# A two-helix minibinder on a glyoxalase/fosfomycin resistance/dioxygenase domain

The target is a bacterial glyoxalase/fosfomycin resistance/dioxygenase domain-containing protein.

Target sequence: MELGAFSISLNVSNIEKSKNFYEALGFVITGGDISQKWLILRNGDSTTIGLFEGMFEKNMLTFNPGWNNQAKEVNPFNDIRQIQKELMSKGIALDAIIDENSSGPAHISLKDPDGNPVLIDQHR

Starting minibinder: MSSREAREMKIEILEKREEILEEEYKLLEKLEKEVEDEEEKQRIQMDMMSVRFGASGVMQALRRLEEE

Folding the sequences together gives this model.
């Protein structure tokens, strides 16, 4: 089972300061709108972080089935309904269940044993 | 303004941002198919990636507000 592209979405208290910090680490802004309080930054060709001010309380792990870490489509890929079925068969609790007969974009969310949020978000 | 009214306003703002990000993605997808230069095509693909990551953040903000 492959979850696709990975990023971490960070809850930040001051996006300007966080932007400057990550730029000093060699991250480059590749998207977002600082006036809207969100930015997407990348370091190299495989590492992505998101900075979000005032949108959610906990940092979260984000996976995108059907994409790789270069944000290119991957075929074949594990559709999120297949991922849901496998997780449920392993006894993993999900916050919401997708209709197994649906297709295309969908998302599921869950928490790890320590309460860290995990989002699996399929955009295709 | 009450805290309920402020939350509803935040939800409306985020829904508008989601719509804009979806429209931006569709336009970038069309542009990517029309451009022939490989370097320009790669820049467009990077923009498409950024829009999708931003949309994920907006979606999570909406889910959080709706759970409150």
């Amino acid at each position: 089972m492959e979850l696709g592209a990975f990023s971490i979405s960070l809850n930040v208290s001051n996006i300007e300061k966080s932007k400057n910090f990550y730029e000093a680490l060699g991250f480059v802004i590749t998207g977002g709108d600082i006036s809207q309080k969100w930015l997407i930054l990348r370091n190299g060709d495989s590492t992505t972080i998101g900075l979000f001010e005032g949108m959610f309380e906990k940092n979260m792990l984000t996976f995108n089935p059907g994409w790789n870490n270069q944000a290119k489509e991957v075929n074949p890929f594990n559709d999120i309904r297949q991922i849901q079925k496998e997780l449920m068969s392993k006894g993993i609790a999900l916050d919401a269940i997708i209709d197994e007969n649906s297709s295309g974009p969908a998302h599921i969310s869950l928490k790890d044993p320590d309460g860290n949020p995990v989002l699996i978000d399929q955009h295709r | 303004m009450s805290s309920r009214e402020a939350r509803e306003m935040k939800i409306e703002i985020l829904e508008k941002r989601e719509e804009i990000l979806e429209e931006e993605y569709k336009l970038l997808e069309k542009l990517e198919k029309e451009v022939e230069d490989e370097e320009e095509k790669q820049r467009i693909q990077m923009d498409m990636m950024s829009v999708r990551f931003g949309a994920s953040g907006v979606m999570q903000a909406l889910r959080r507000l709706e759970e409150e």

Structures and binding changes alike come from a computational model that predicts interfaces and scores them; nothing here is measured.

## The Trp38 strand, His123 and the Met55 loop

The first design makes two replacements, L21Y on helix 1 and R52Q on helix 2. In the parent, the binder's Leu21 lies against the target's Trp38, and its Arg52 rests on the target's His123, near the chain's end. Computed binding stays about level, and the parent is kept. The pose changes: Tyr21 now only grazes His123, while Gln52 takes over Trp38. One contact seems to stand in for the other, though the pair can't be separated.

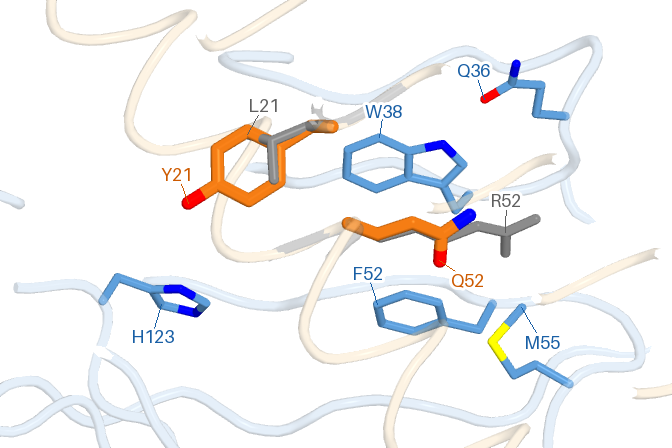
L21Y and R52Q near the target's Gln36, Trp38, Phe52, Met55 and His123, with old side chains gray, new ones orange and target residues blue. The close-ups each come from a single predicted structure, whose polar contacts are dashed; only those that persist from model to model count as bonds in the text.

The next design carries A61G. The binder's Ala61, late in helix 2, sits against Met55 in a target loop. In silico the variant performs about as well as the parent, which stays in place. Gly61 keeps only light contact with Met55 and Phe56. Losing one methyl group probably costs little here.

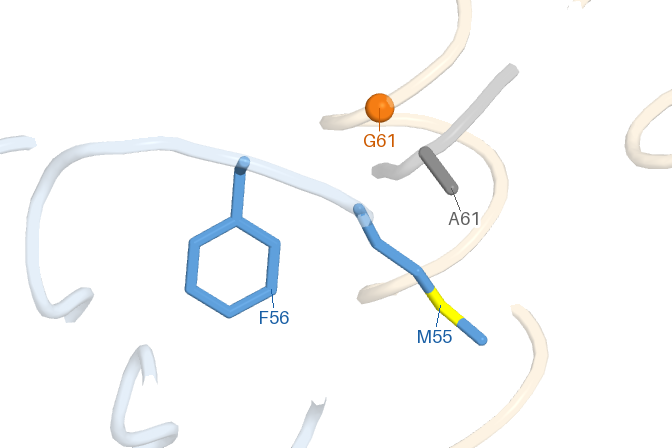
A61G beside the target's Met55 and Phe56.

R52I is tried alone next, replacing the arginine that rests on the target's His123. The replacement underperforms the parent in silico, and the parent remains. The model doesn't settle on a reliable pose, so no new contacts can be read. A plausible reason is that isoleucine has neither charge nor polarity to offer at this edge.

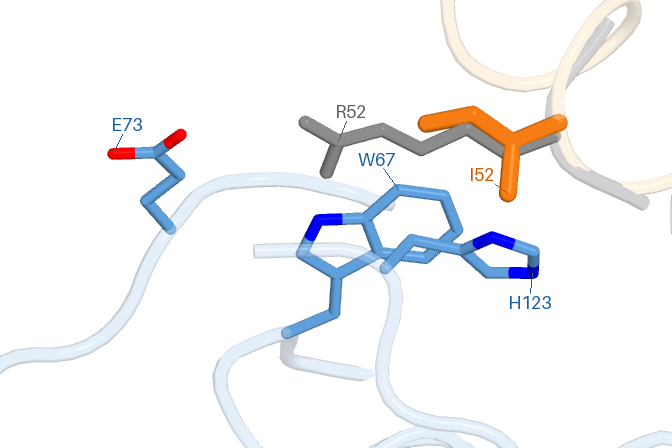
R52I, laid onto the earlier pose, near the target's Trp67, Glu73 and His123.

Another design pairs R17S on helix 1 with S50E on helix 2. The binder's Arg17 lightly touches the target's Gln36 and Met55; its Ser50 brushes Thr30, Gly31, Trp38 and Ile40. Computed binding goes down, so the parent is unchanged. Again the predicted pose is too uncertain to interpret. Glutamate brings bulk and charge to a spot where serine has only light contacts, which may hurt, but R17S could contribute too.

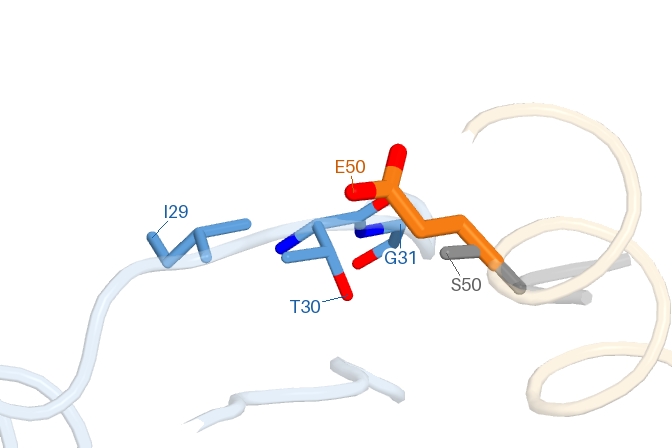
S50E, laid onto the earlier pose, near the target's Ile29, Thr30 and Gly31.

R52I returns, now joined by M59S. In the parent, Arg52 meets the target's His123, and the binder's Met59 covers His107 and Leu119 on the target's strands. This design also underperforms, and the parent is retained. No trustworthy pose emerges. Since R52I already does worse alone, the result doesn't show what M59S adds.

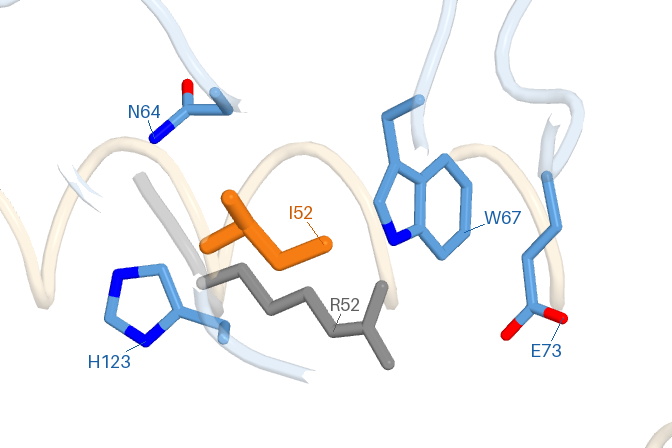
R52I near the target's Asn64, Trp67, Glu73 and His123.

## The loop from Trp67 to Glu73

Two replacements at the start of helix 2 come together: Q42R and Q45R. The binder's Gln42 has no steady partner on the target, and its Gln45 only skims Lys72. Computed binding goes up by a large margin, and this design becomes the parent. The pose shifts. Arg42 lies along the target's Gln70, Ala71 and Lys72. Arg45 reaches Trp67 and Ala71, hydrogen-bonds to the backbone of Ala71 and forms a salt bridge with Glu73. Elsewhere, Arg52 gains contact with the target's Asp121, while Met59 leaves His107 and Leu119. The long, positively charged side chains probably suit this loop, though the two can't be credited separately.

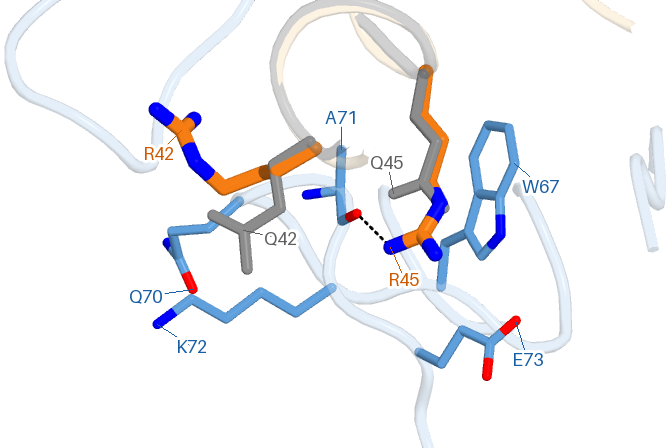
Q42R and Q45R near the target's Trp67, Gln70, Ala71, Lys72 and Glu73.

The following design replaces two neighbors on this face, R45K and M48K. Arg45 holds the contacts just described, and the binder's Met48 lies against the target's Trp67. Computed binding falls sharply; the parent is kept. Lys45 only skims Trp67 and Ala71, without the salt bridge to Glu73. Lys48 still meets Trp67, but the binder's Arg42 loses Gln70 and Ala71 as the pose shifts. Lysine keeps the positive charge at position 45, so charge alone doesn't appear to be enough, with the caveat that M48K changes at the same time.

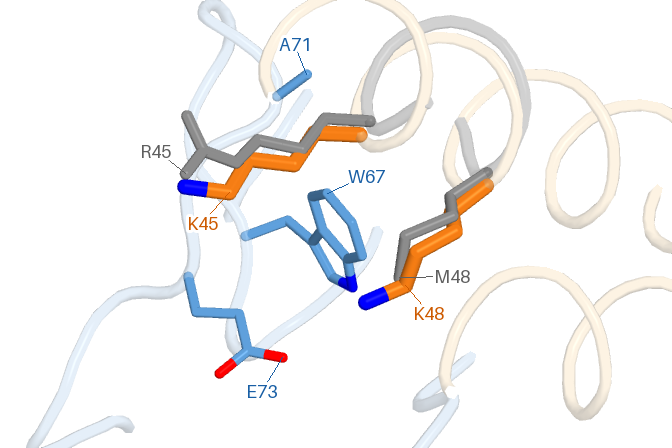
R45K and M48K near the target's Trp67, Ala71 and Glu73.

## The loop from Gly54 to Glu57

G54Q and A61R enlarge two small helix 2 residues. The binder's Gly54 lightly touches the target's Trp38 and Phe52, and its Ala61 sits on Met55. The pair underperforms in silico, leaving the parent as it was. Gln54 now meets Met55, and Arg61 hydrogen-bonds to that residue's backbone and contacts Glu57. Yet the pose shifts, and the binder's Arg17 and Arg42 lose Gln36 and Gln70 respectively. The added bulk may push the helix out of place, so new local contacts don't guarantee a better prediction.

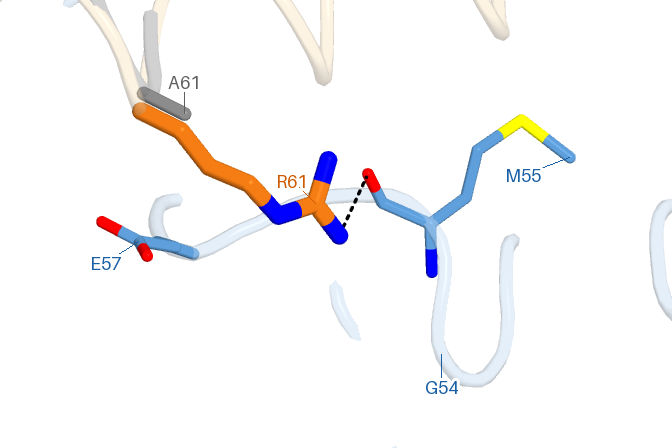
A61R near the target's Gly54, Met55 and Glu57.

Q60V is a single replacement one position earlier. The binder's Gln60 lies on the target's Phe56. Computed binding goes down, and the parent stands. Val60 still touches Phe56, and Arg64 even gains a hydrogen bond to the backbone of Met55, so the contacts don't explain the drop. Loss of the polar amide is one possible cause.

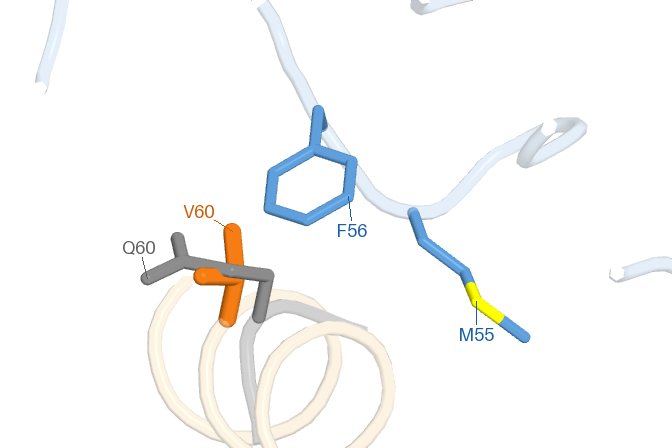
Q60V near the target's Met55 and Phe56.

## The sheet around Ile40

F53I changes the middle of helix 2. The binder's Phe53 faces the target's strands, touching Ser7, Ile40 and Thr62. The replacement outperforms the parent in silico and is carried forward. Ile53 keeps Ile40 and adds Phe52. Around it, the binder's Leu21 regains Trp38, Met46 reaches Gln70 and Met49 meets Asn64, while Arg64 gives up contacts with Phe56 and Glu57. A smaller, still greasy side chain may let the helix sit better against the sheet.

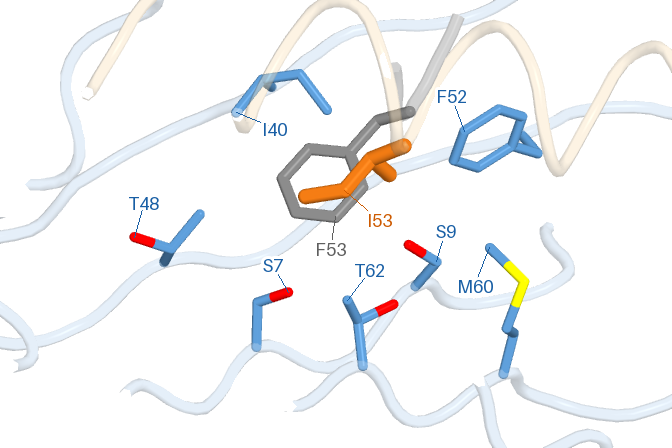
F53I near the target's Ser7, Ser9, Ile40, Thr48, Phe52, Met60 and Thr62.

S50T comes next, one turn earlier on helix 2, where the binder's Ser50 touches the target's Ile40. The result is no clear change in computed binding, and the parent stays. Thr50 keeps Ile40 and adds Gly31. The extra methyl group seems to fit without bringing a visible benefit.

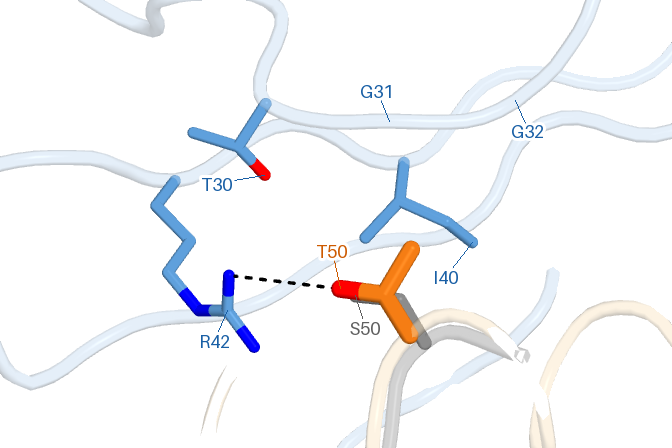
S50T near the target's Thr30, Gly31, Gly32, Ile40 and Arg42.

Another design combines I53R with Q60L. In the parent, Ile53 rests on the target's Ile40 and Phe52, and Gln60 on Phe56 and Pro117. Computed binding drops by a large margin, so neither replacement is kept. The pose is different: Arg53 touches Ile40, Trp67 and His123, while Leu60 leaves its former partners and grazes Thr30, Arg42 and Ala71. A long, charged side chain is likely a poor match for the greasy patch at Ile40 and Phe52, but Q60L may share the blame.

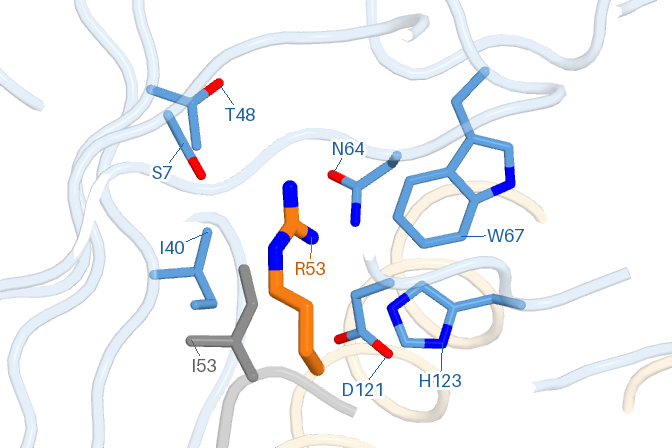
I53R near the target's Ser7, Ile40, Thr48, Asn64, Trp67, Asp121 and His123.

## Helix 1, Gln36 and the Asp121–His123 end

R17K and R52Q are made together. The binder's Arg17 lies against the target's Gln36; its Arg52 contacts His123 and holds a salt bridge with Asp121. This design underperforms badly in silico, and the parent remains. Lys17 only brushes Gln36. Gln52 touches Trp67 and His123 and hydrogen-bonds to Asp121, but, being neutral, it can't keep the salt bridge. That loss is a likely contributor, alongside the binder's Tyr25 losing its hydrogen bond to His123 and Arg42 losing Gln70 and Ala71.

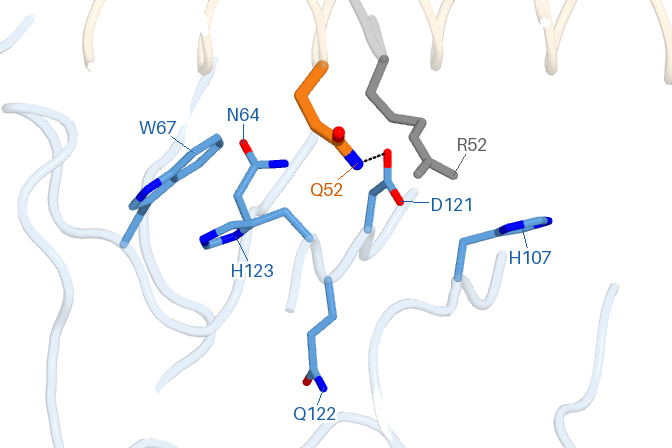
R52Q near the target's Asn64, Trp67, His107, Asp121, Gln122 and His123.

L21M and Y25D alter helix 1 alone. The binder's Leu21 covers the target's Trp38, and its Tyr25 both touches and hydrogen-bonds to His123. Computed binding again falls far below the parent's, which is kept. Neither Met21 nor Asp25 has a steady partner. The helix shifts so that Ile20 covers Trp38, and Lys16 and Glu19 take up Gln36, while Arg42 loses Gln70 and Ala71. Aspartate is shorter than tyrosine and lacks its ring, which may explain the lost His123 contact; the share due to L21M is unknown.

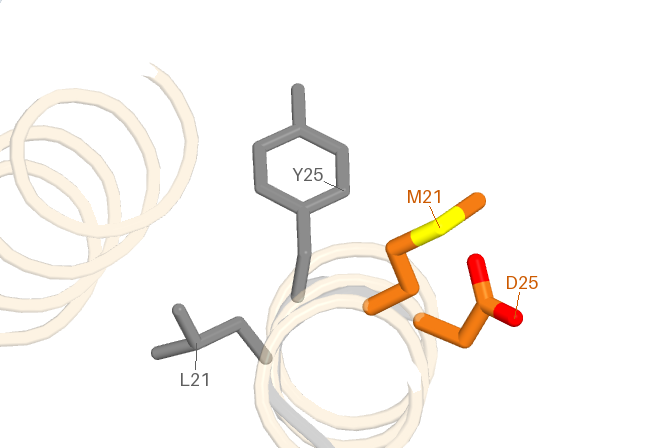
L21M and Y25D, with no target residue close enough to be drawn.

## From Arg42 to Met60

R17S is now paired with M46I. The binder's Arg17 contacts the target's Gln36, and its Met46 touches Arg42 and Gln70. The design matches the parent in silico to within a negligible margin, so the parent isn't replaced. Ser17 merely grazes Gln36, and Ile46 keeps the target's Arg42 but not Gln70. Shorter side chains plausibly account for the lighter contact, yet the overall prediction hardly moves.

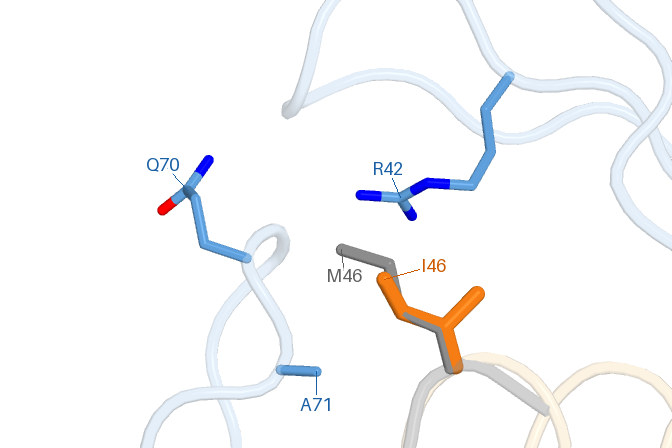
M46I near the target's Arg42, Gln70 and Ala71.

I53Y and Q60F put aromatic residues at two familiar positions. Ile53 sits on the target's Ile40 and Phe52, Gln60 on Phe56 and Pro117. Computed binding goes down heavily, and the parent holds. Tyr53 touches Ser7, Ile40, Thr48 and Asn64, with a hydrogen bond to Asn64; Phe60 keeps Phe56 and Pro117 and adds Met60. But the pose shifts, and the binder's Arg42 loses Gln70, Ala71 and Lys72. The larger rings may force this shift, although the pair leaves their shares unresolved.

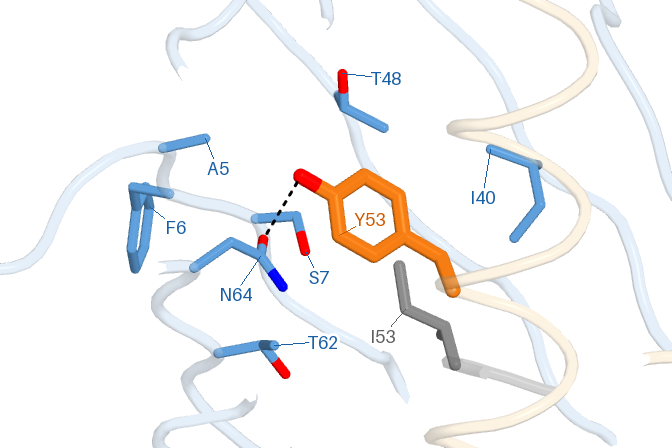
I53Y near the target's Ala5, Phe6, Ser7, Ile40, Thr48, Thr62 and Asn64.

G57A adds a single methyl group to helix 2. The binder's Gly57 lightly touches the target's Phe52, Met55, Phe56 and Met60. Computed binding is essentially unchanged, and the parent stays. Ala57 sits more firmly on Phe52, Met55 and Phe56, and neighboring Val58 gains Met55. There is apparently room for the methyl group, but the added contact earns no clear gain.

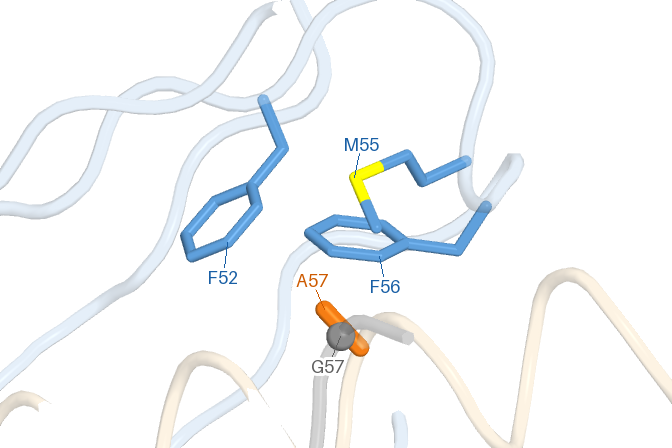
G57A near the target's Phe52, Met55 and Phe56.

M46I reappears, this time with S56A. The binder's Met46 touches the target's Arg42 and Gln70, and its Ser56 lies on Met60. This design outperforms the parent in silico and replaces it. Ile46 keeps Arg42, Ala56 stays on Met60, and Ile53 gains Thr62. Removing a hydroxyl group beside the greasy Met60 may help, but no variant tests S56A alone.

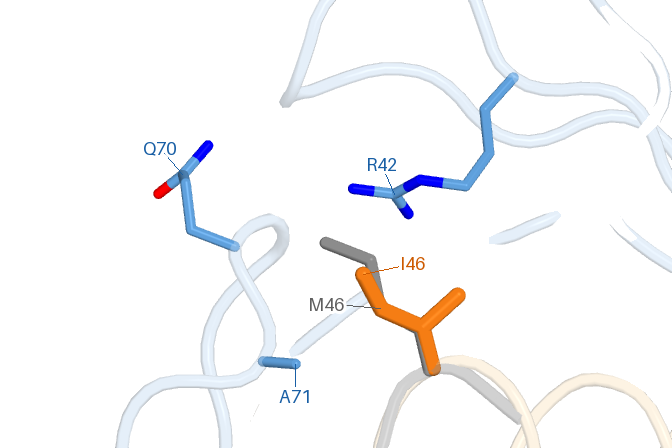
M46I near the target's Arg42, Gln70 and Ala71.

## The assembled interface

The best design overall is this last parent, carrying Q42R, Q45R, F53I, M46I and S56A. Its computed binding is far above the starting minibinder's, and its predicted interface is confident.

Final minibinder: MSSREAREMKIEILEKREEILEEEYKLLEKLEKEVEDEEEKRRIRIDMMSVRIGAAGVMQALRRLEEE

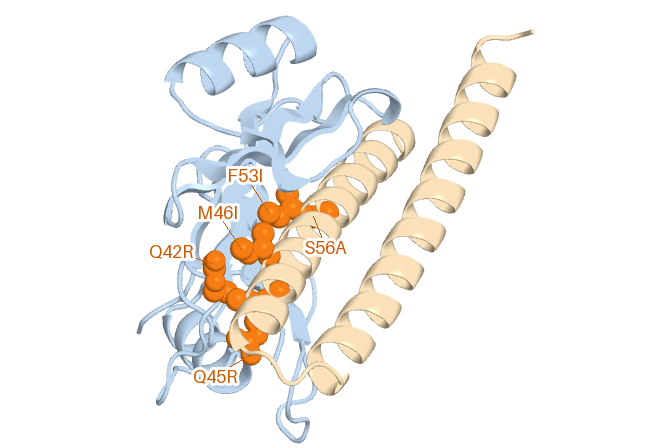
The whole final complex, with the target pale blue, the binder pale orange and the side chains that differ from the start shown as orange spheres.

## What this target wants from a binder

The predictions favor long, positively charged residues at binder positions 42 and 45, facing the target's Trp67–Glu73 loop. Arginine at 45 looks preferable to lysine, though that comparison includes M48K.

At position 53, against Ile40 and Phe52, they favor a mid-sized greasy side chain. Isoleucine beats phenylalanine in a direct comparison; tyrosine and arginine fare far worse, each alongside a change at 60. Position 60 itself favors glutamine: valine alone lowers computed binding, and leucine and phenylalanine appear only in losing pairs.

Arginine suits position 52, near Asp121 and His123. Isoleucine is worse there, while glutamine is neutral in one pair and far worse in another, made once the Asp121 salt bridge exists. On helix 1, Leu21 and Tyr25 cover Trp38 and His123 and are best kept together, since their joint replacement is costly.

Small residues fit at 50, 57 and 61, where adding or removing one methyl group changes little. Large or charged ones there are best avoided, though the evidence comes from pairs. Isoleucine at 46 and alanine at 56 are favored as a pair, with their separate effects unsettled.